User: The target is AmmeMemoRadiSam system protein A from Ignavibacteriota.

Target sequence: MNENDFLSKSDKEFLLRLARHSIEEFAGLDSQKPPFPDSVALTGKMGAFVTLHKMGRLRGCIGFIEGEKPLWKTVKEAAVLAASEDPRFSPVRLNELDDIELEISVLSVPEPCNSYDEIELGKHGLIMRKGYYRGLLLPQVPVEHNMNKDEYLTAICEKSGAPGDLWKREKLNLLKFTALVFSEKEVLHES

Starting minibinder: MADFIFIAFDKKRKRPIAIPAHEKDMPLIIKKYGKDSIIYKFDRSGTLYAYIDRKGRIHYLQPR

Modelled complex:
């Protein structure tokens, strides 16, 4: 199963339209709320970020790392936060909306990693917890640093505050997750 | 590309929020969120790099 399997194109379209609608509503535009699709994935408790770009430059970016709410609610809240509460920028105004492009990042629900063989470099982020050892590595880390799997396991141990060789002495309590990034340009075929 | 993720607390939603940002953005983040909560500064790999207390003092957990 590939990364696209946990959110359909229809799910991505809805999330992008919901994010835009939420920002439009914040900015004072009376726009149509997108219809909620019949989708289980949108109700999963996942973290997400909404990123706004204007003329190719960052205009706002806020999100939630931990999934405490259904994904659609998380995206709705993140969109408004990114548009209104990012301290780097003033709140988004109505006259900016046509110049803004949205991007959404979704962190999948972490799952137990029952074997190190399940870890795919570049696809899986890792979360380690053991007593007071706590750490997280994003999926892009081993690719950006040219790590093999042993190096990735060493890295999550070190990032968690554990000895780097802990994974060689005992089975780590790991969770794995994926990150999915999509934008209006990519999904809604805008030019 | 953001170098850090800052974790702050959003009082209206009563939830921690994440702000991907650069070092230079930290004074603005502290100004908006720092009186109400401790702000945690994580590097891109997810390691806690520093925290900022409610008086705005920075406490590093990694060598500078």
């Amino acid at each position: 199963m590939n990364e696209n399997d946990f959110l359909s194109k229809s799910d991505k379209e809805f999330l992008l339209r919901l994010a835009r609608h939420s920002i439009e509503e914040f900015a004072g535009l009376d726009s149509q709320k997108p219809p909620f699709p019949d989708s289980v994935a949108l109700t999963g408790k996942m973290g997400a970020f909404v990123t706004l770009h204007k003329m190719g430059r960052l205009r706002g970016c806020i999100g939630f790392i931990e999934g405490e709410k259904p994904l659609w609610k998380t995206v709705k809240e993140a969109a408004v936060l990114a548009a209104s509460e990012d301290p780097r920028f003033s709140p988004v105004r109505l006259n900016e909306l046509d110049d803004i492009e949205l991007e959404i990042s979704v962190l999948s629900v972490p799952e137990p990693c029952n074997s190190y063989d399940e870890i795919e470099l570049g696809k899986h982020g890792l979360i380690m917890r053991k007593g007071y050892y706590r750490g997280l590595l994003l999926p892009q880390v081993p690719v950006e640093h040219n790590m093999n799997k042993d190096e990735y396991l060493t890295a999550i141990c070190e990032k968690s505050g554990a000895p780097g060789d802990l994974w060689k002495r005992e089975k780590l309590n790991l969770l794995k997750f994926t990150a999915l990034v999509f934008s209006e340009k990519e999904v809604l075929h805008e030019s | 590309m953001a170098d850090f993720i800052f974790i702050a607390f959003d009082k209206k939603r009563k939830r921690p929020i994440a702000i991907p940002a650069h070092e230079k953005d930290m004074p603005l983040i502290i100004k908006k969120y720092g009186k109400d909560s401790i702000i945690y500064k994580f590097d891109r790999s997810g390691t806690l790099y520093a925290y900022i207390d409610r008086k705005g003092r920075i406490h590093y957990l990694q060598p500078r």

All structures, and all gains, losses and ties, are computed rather than measured.

The first mutant swaps binder D to H at position 10, S to K at 37, R to Q at 44 and S to I at 45. D10 grazes target L81, S37 has no stable contact, R44 brushes L138 and Q140, and S45 hydrogen-bonds to K159. Is this affinity-enhancing, reducing or neutral?

Advisor: Predicted to be affinity-enhancing, so it becomes the running best. H10 meets target E85 and I45 rests on R134 and L136, while Q44 grazes L136 and K37 stays free. Binder D43 loses its salt bridge to target K159. The new packing may help, but no single swap can be credited.

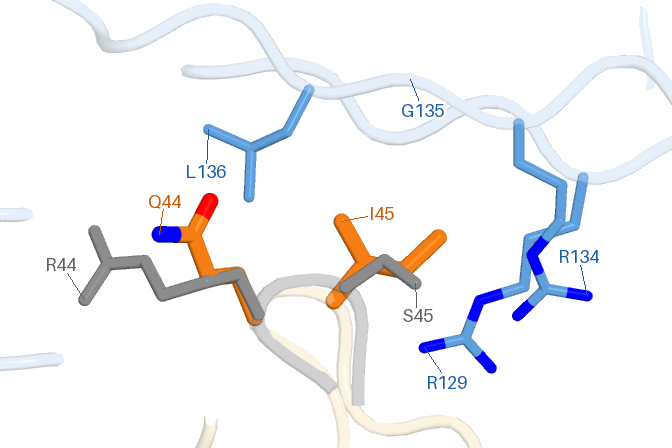
S to I at 45 and R to Q at 44 near target R129, R134, G135 and L136, with old side chains gray, new ones orange and target residues blue. Throughout, dashed lines are the polar contacts of just the one model drawn; a bond that most other predictions lack is treated as absent in the text.

User: Binder I17, in the second strand, sits against target I62 and F64. Would I to W at position 17 mature affinity?

Advisor: No, predicted affinity erodes sharply. W17 keeps both contacts and reaches target L81, but binder H10 loses its packing on E85. The bulky ring probably disturbs the surrounding fit.

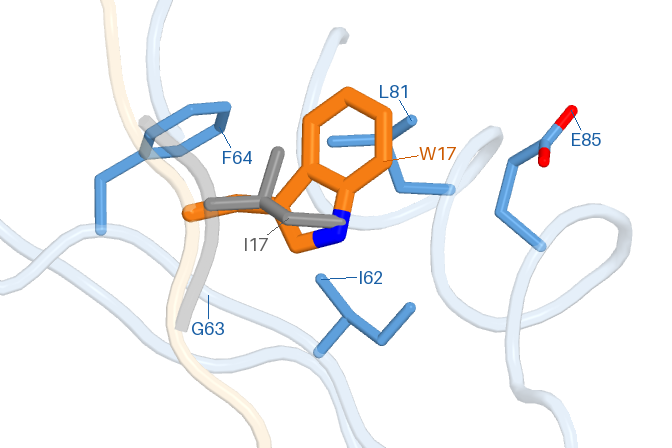
I to W at 17 with target I62, F64 and L81.

User: Binder K32, in the helix, lies on target E85 and P87 and forms a salt bridge with E85. Can K to F at position 32 out-bind the running best?

Advisor: No, it ties in the predictions and is not kept. F32 covers the same residues, and binder H10 gains a hydrogen bond to E85. The salt bridge seems dispensable.

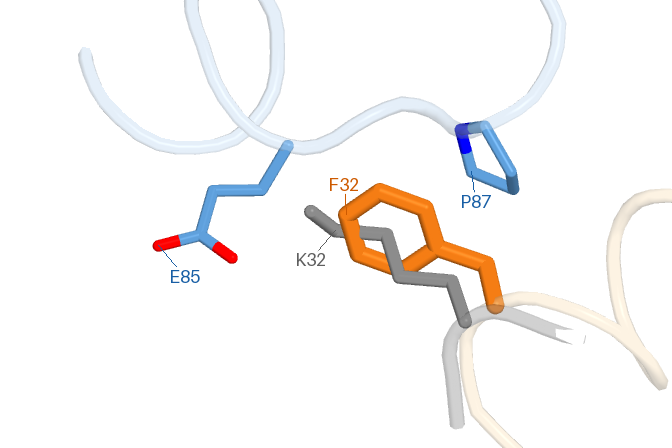
K to F at 32 with target E85 and P87.

User: Binder I5, in the first strand, touches target I65. What is the expected effect of I to M at position 5?

Advisor: Essentially no effect is expected, so I5 stays. The longer methionine also reaches target F49, apparently to little benefit.

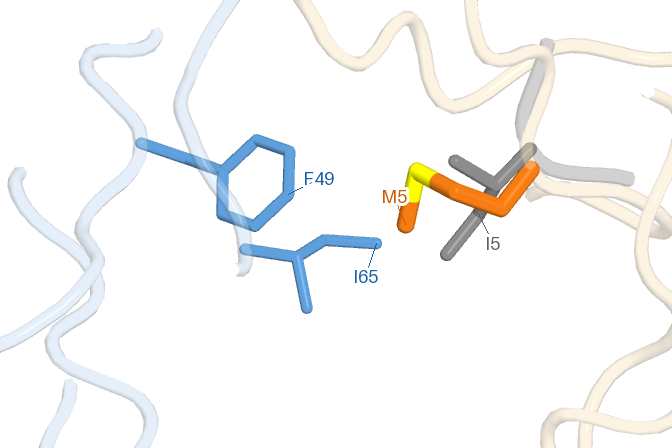
I to M at 5 with target F49 and I65.

User: Binder I45, in a loop, rests on target R134 and L136. How would you categorise I to M at position 45?

Advisor: Affinity-reducing, by prediction. M45 moves to target L137, V141 and K159, and binder D43 regains its salt bridge to K159. The loop may be better off beside R134, where the branched isoleucine sits.

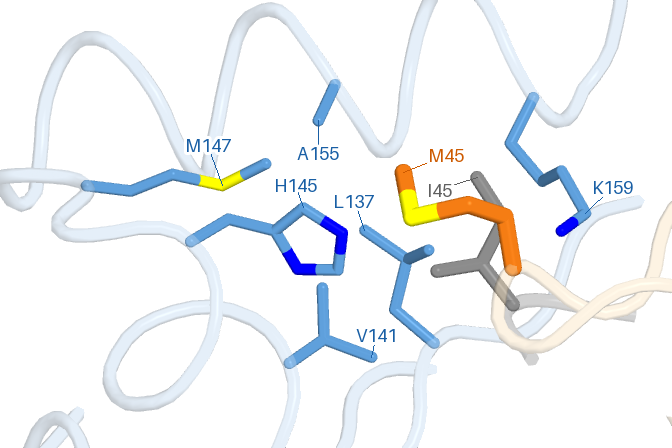
I to M at 45 with target L137, V141 and K159.

User: Binder P16 only grazes target F64. Is P to L at position 16 an affinity-maturing swap?

Advisor: Yes, it matures predicted affinity and joins the running best. L16 still hardly meets F64. Binder H10 gains a hydrogen bond to target E85, while binder K32 loses its salt bridge there. Proline lacks a backbone NH and fits strands poorly, so removing it may steady the second strand.

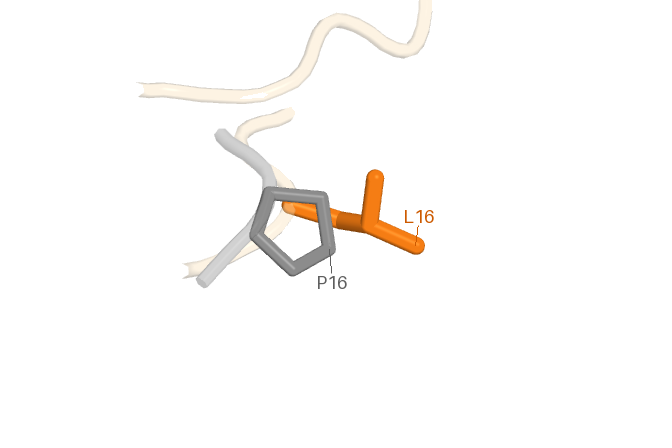
P to L at 16, with no target residue near enough to draw.

User: Binder R15 lies against target F64 and the like-charged K69, and forms salt bridges with E68 and E77. Can R to M at position 15 beat the running best?

Advisor: No, it falls far short in the predictions. M15 retains only F64. Pairing with the two glutamates probably matters much more than any repulsion from K69.

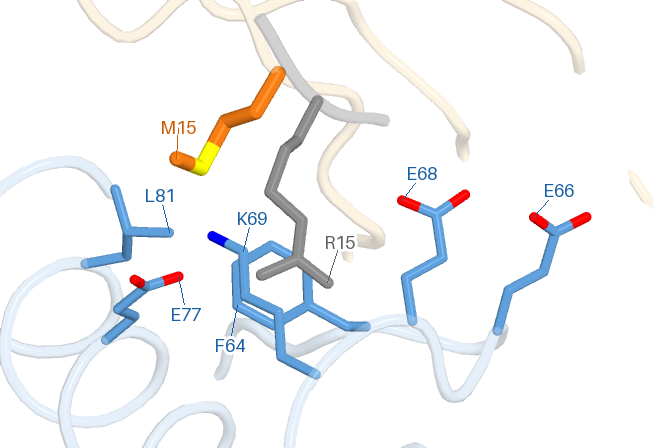
R to M at 15 with target F64, E68, K69 and E77.

User: Binder K41, in the third strand, has no lasting target contact. What should K to M at position 41 do to binding?

Advisor: It is expected to enhance binding and is carried forward. M41 makes no lasting contact either, so the interface contacts do not explain the gain.

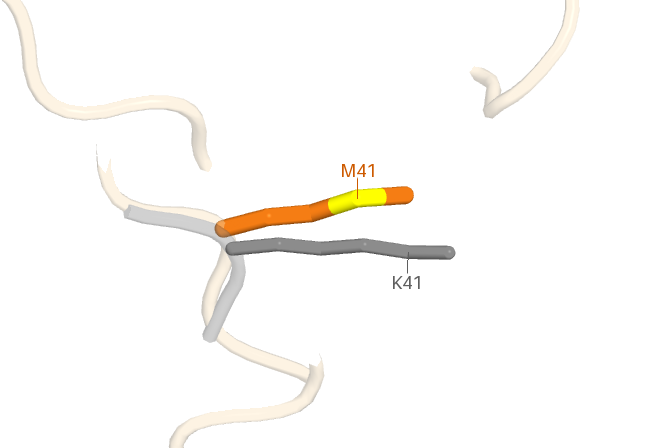
K to M at 41, with no target residue within drawing range.

User: Binder A18 nestles against target F49 and I65, and its backbone hydrogen-bonds to that of G63. Which category fits A to V at position 18?

Advisor: Strongly affinity-reducing, as modelled. V18 keeps G63 and I65 but loses F49. Binder I19 leaves target I62, and binder I45 loses a backbone hydrogen bond to target R129. Despite new contacts from binder R13 and R15, there seems to be too little room beside these paired strands.

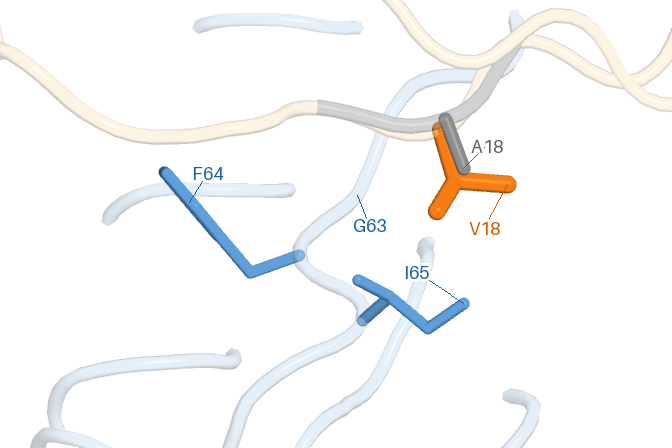
A to V at 18 with target G63, F64 and I65.

User: Binder P20 presses on target F49 and C61, with a backbone hydrogen bond to R88. Would P to A at position 20 count as maturation?

Advisor: No, predicted affinity drops steeply, and no reliable binding arrangement emerges. The proline ring probably both fills this spot and holds the backbone in shape.

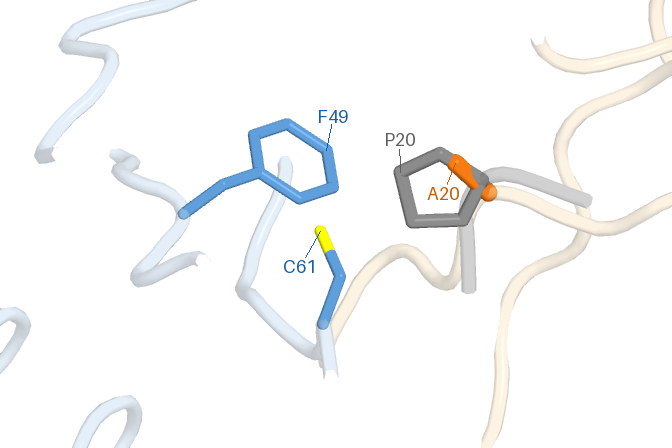
P to A at 20 with target F49 and C61.

User: Consider R to L at position 15, I to V at 17, I to V at 19 and K to R at 32. Binder R15 pairs with target E68 and E77, I17 touches I62 and F64, I19 touches I62, and K32 lies on E85 and P87. Can this mutant out-bind the running best?

Advisor: No, it is predicted to fall well short. L15 and V17 keep only F64 and V19 merely brushes the target, although R32 forms a salt bridge with E85. Losing R15 is a likely cause, given the methionine result, and the shorter valines may add to it.

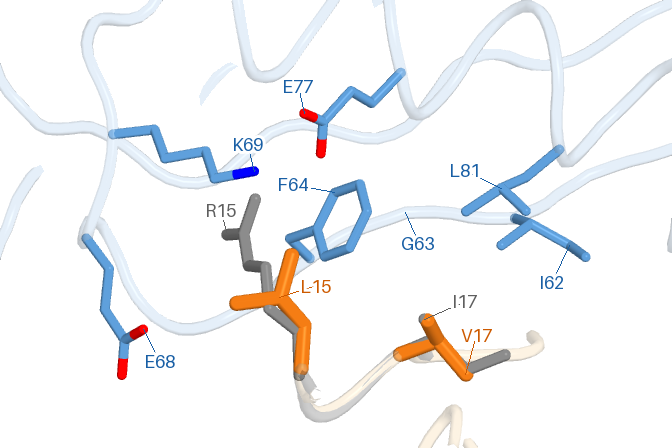
R to L at 15 and I to V at 17 with target I62, F64, E68 and E77.

User: Take L to A at position 16, A to R at 18, L to I at 28 and K to R at 32. Binder L16 grazes target F64, A18 meets F49, G63 and I65, L28 touches P87 and R88, and K32 touches E85 and P87. What is the expected effect?

Advisor: Binding is expected to diminish greatly, and the complex cannot be modelled with confidence. A long, charged arginine in the snug site at 18 is a plausible cause, though it is not isolated.

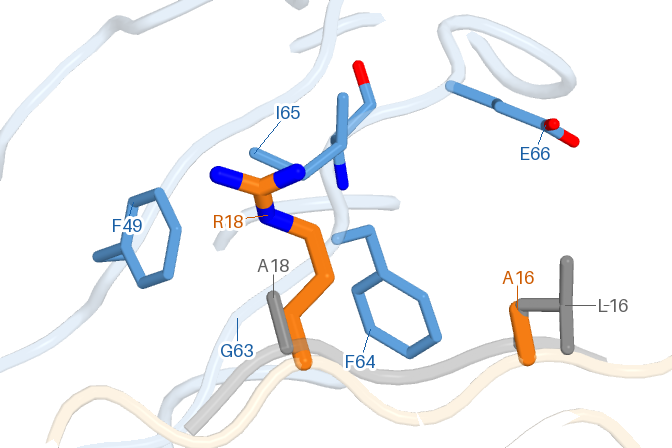
A to R at 18 and L to A at 16 with target F49, G63, F64 and I65.

User: With binder A18 against target F49, G63 and I65, how do you classify A to L at position 18?

Advisor: Heavily affinity-reducing in the predictions. L18 keeps all those contacts, yet, as with valine, binder I19 loses target I62 and binder I45 loses its bond to R129. A larger side chain probably nudges the binder out of place, even when it is hydrophobic.

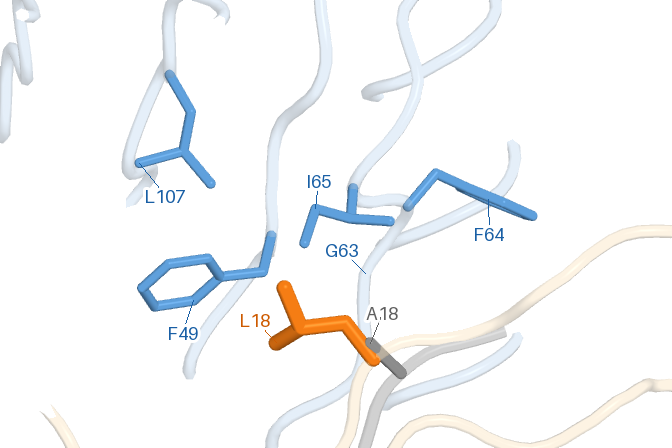
A to L at 18 with target F49, G63, I65 and L107.

User: What about A to E at position 18, A to T at 21 and L to F at 28? Binder A18 meets target F49, G63 and I65, A21 skims R88, and L28 touches P87 and R88. Does affinity mature?

Advisor: No, computed affinity erodes severely, with no dependable placement of the binder. Glutamate would bring bulk and charge against hydrophobic F49 and I65, but the other swaps may share the blame.

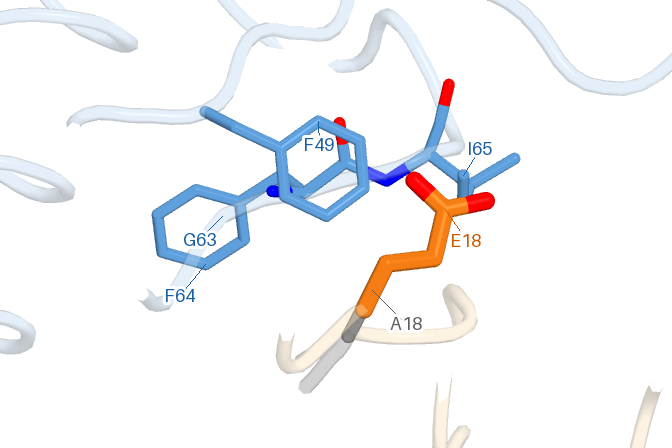
A to E at 18 with target F49, G63 and I65.

User: Now I to M at position 5, L to I at 28 and I to V at 45. Binder I5 here only brushes target F49 and I65, L28 touches P87 and R88, and I45 rests on R134 and L136 with a backbone bond to R129. Can this mutant beat the running best?

Advisor: Yes, it is predicted to, and all three swaps are kept. M5 settles on F49 and I65, and I28 retains P87. V45 fits against I127, R129, R134 and G135, keeping the backbone bond, while binder D43 gains a salt bridge to R134. Since M5 alone tied earlier, a better-seated loop is a plausible but unproven explanation.

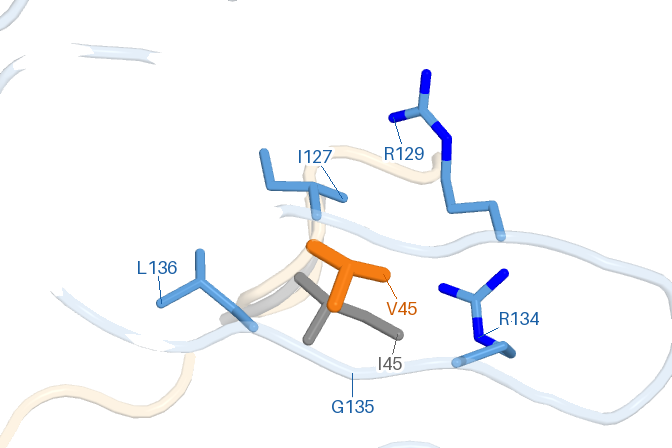
I to V at 45 with target I127, R129, R134 and G135.

User: Which design is best overall, and what does this target want?

Advisor: That last mutant, predicted to bind far better than the start, with a confidently modelled interface.

Final sequence: MADFMFIAFHKKRKRLIAIPAHEKDMPIIIKKYGKDKIIYMFDQVGTLYAYIDRKGRIHYLQPR

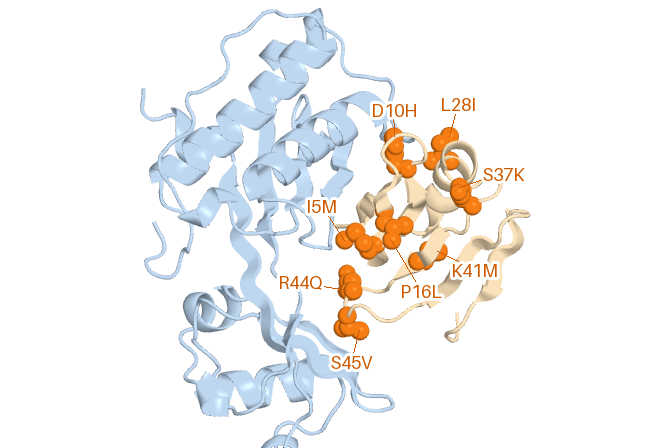
The final complex, with the target pale blue, the binder pale orange and side chains changed from the start as orange spheres.

The predictions favor a binder strand paired with target G63. It carries arginine at 15 for target E68 and E77, isoleucines at 17 and 19 over I62, tiny alanine at 18 beside F49 and I65, and proline at 20 against F49 and C61.

Around that strand, they favor binder H10 at target E85, a helix covering P87 with D25 paired to R88, and a compact, branched side chain at 45 near R134. Binder position 32 tolerates lysine or phenylalanine, while leucine at 16 and methionine at 41 appear to help indirectly.

They disfavor enlarging binder A18, removing the charge at 15, replacing P20 with alanine, and placing tryptophan at 17 or methionine at 45.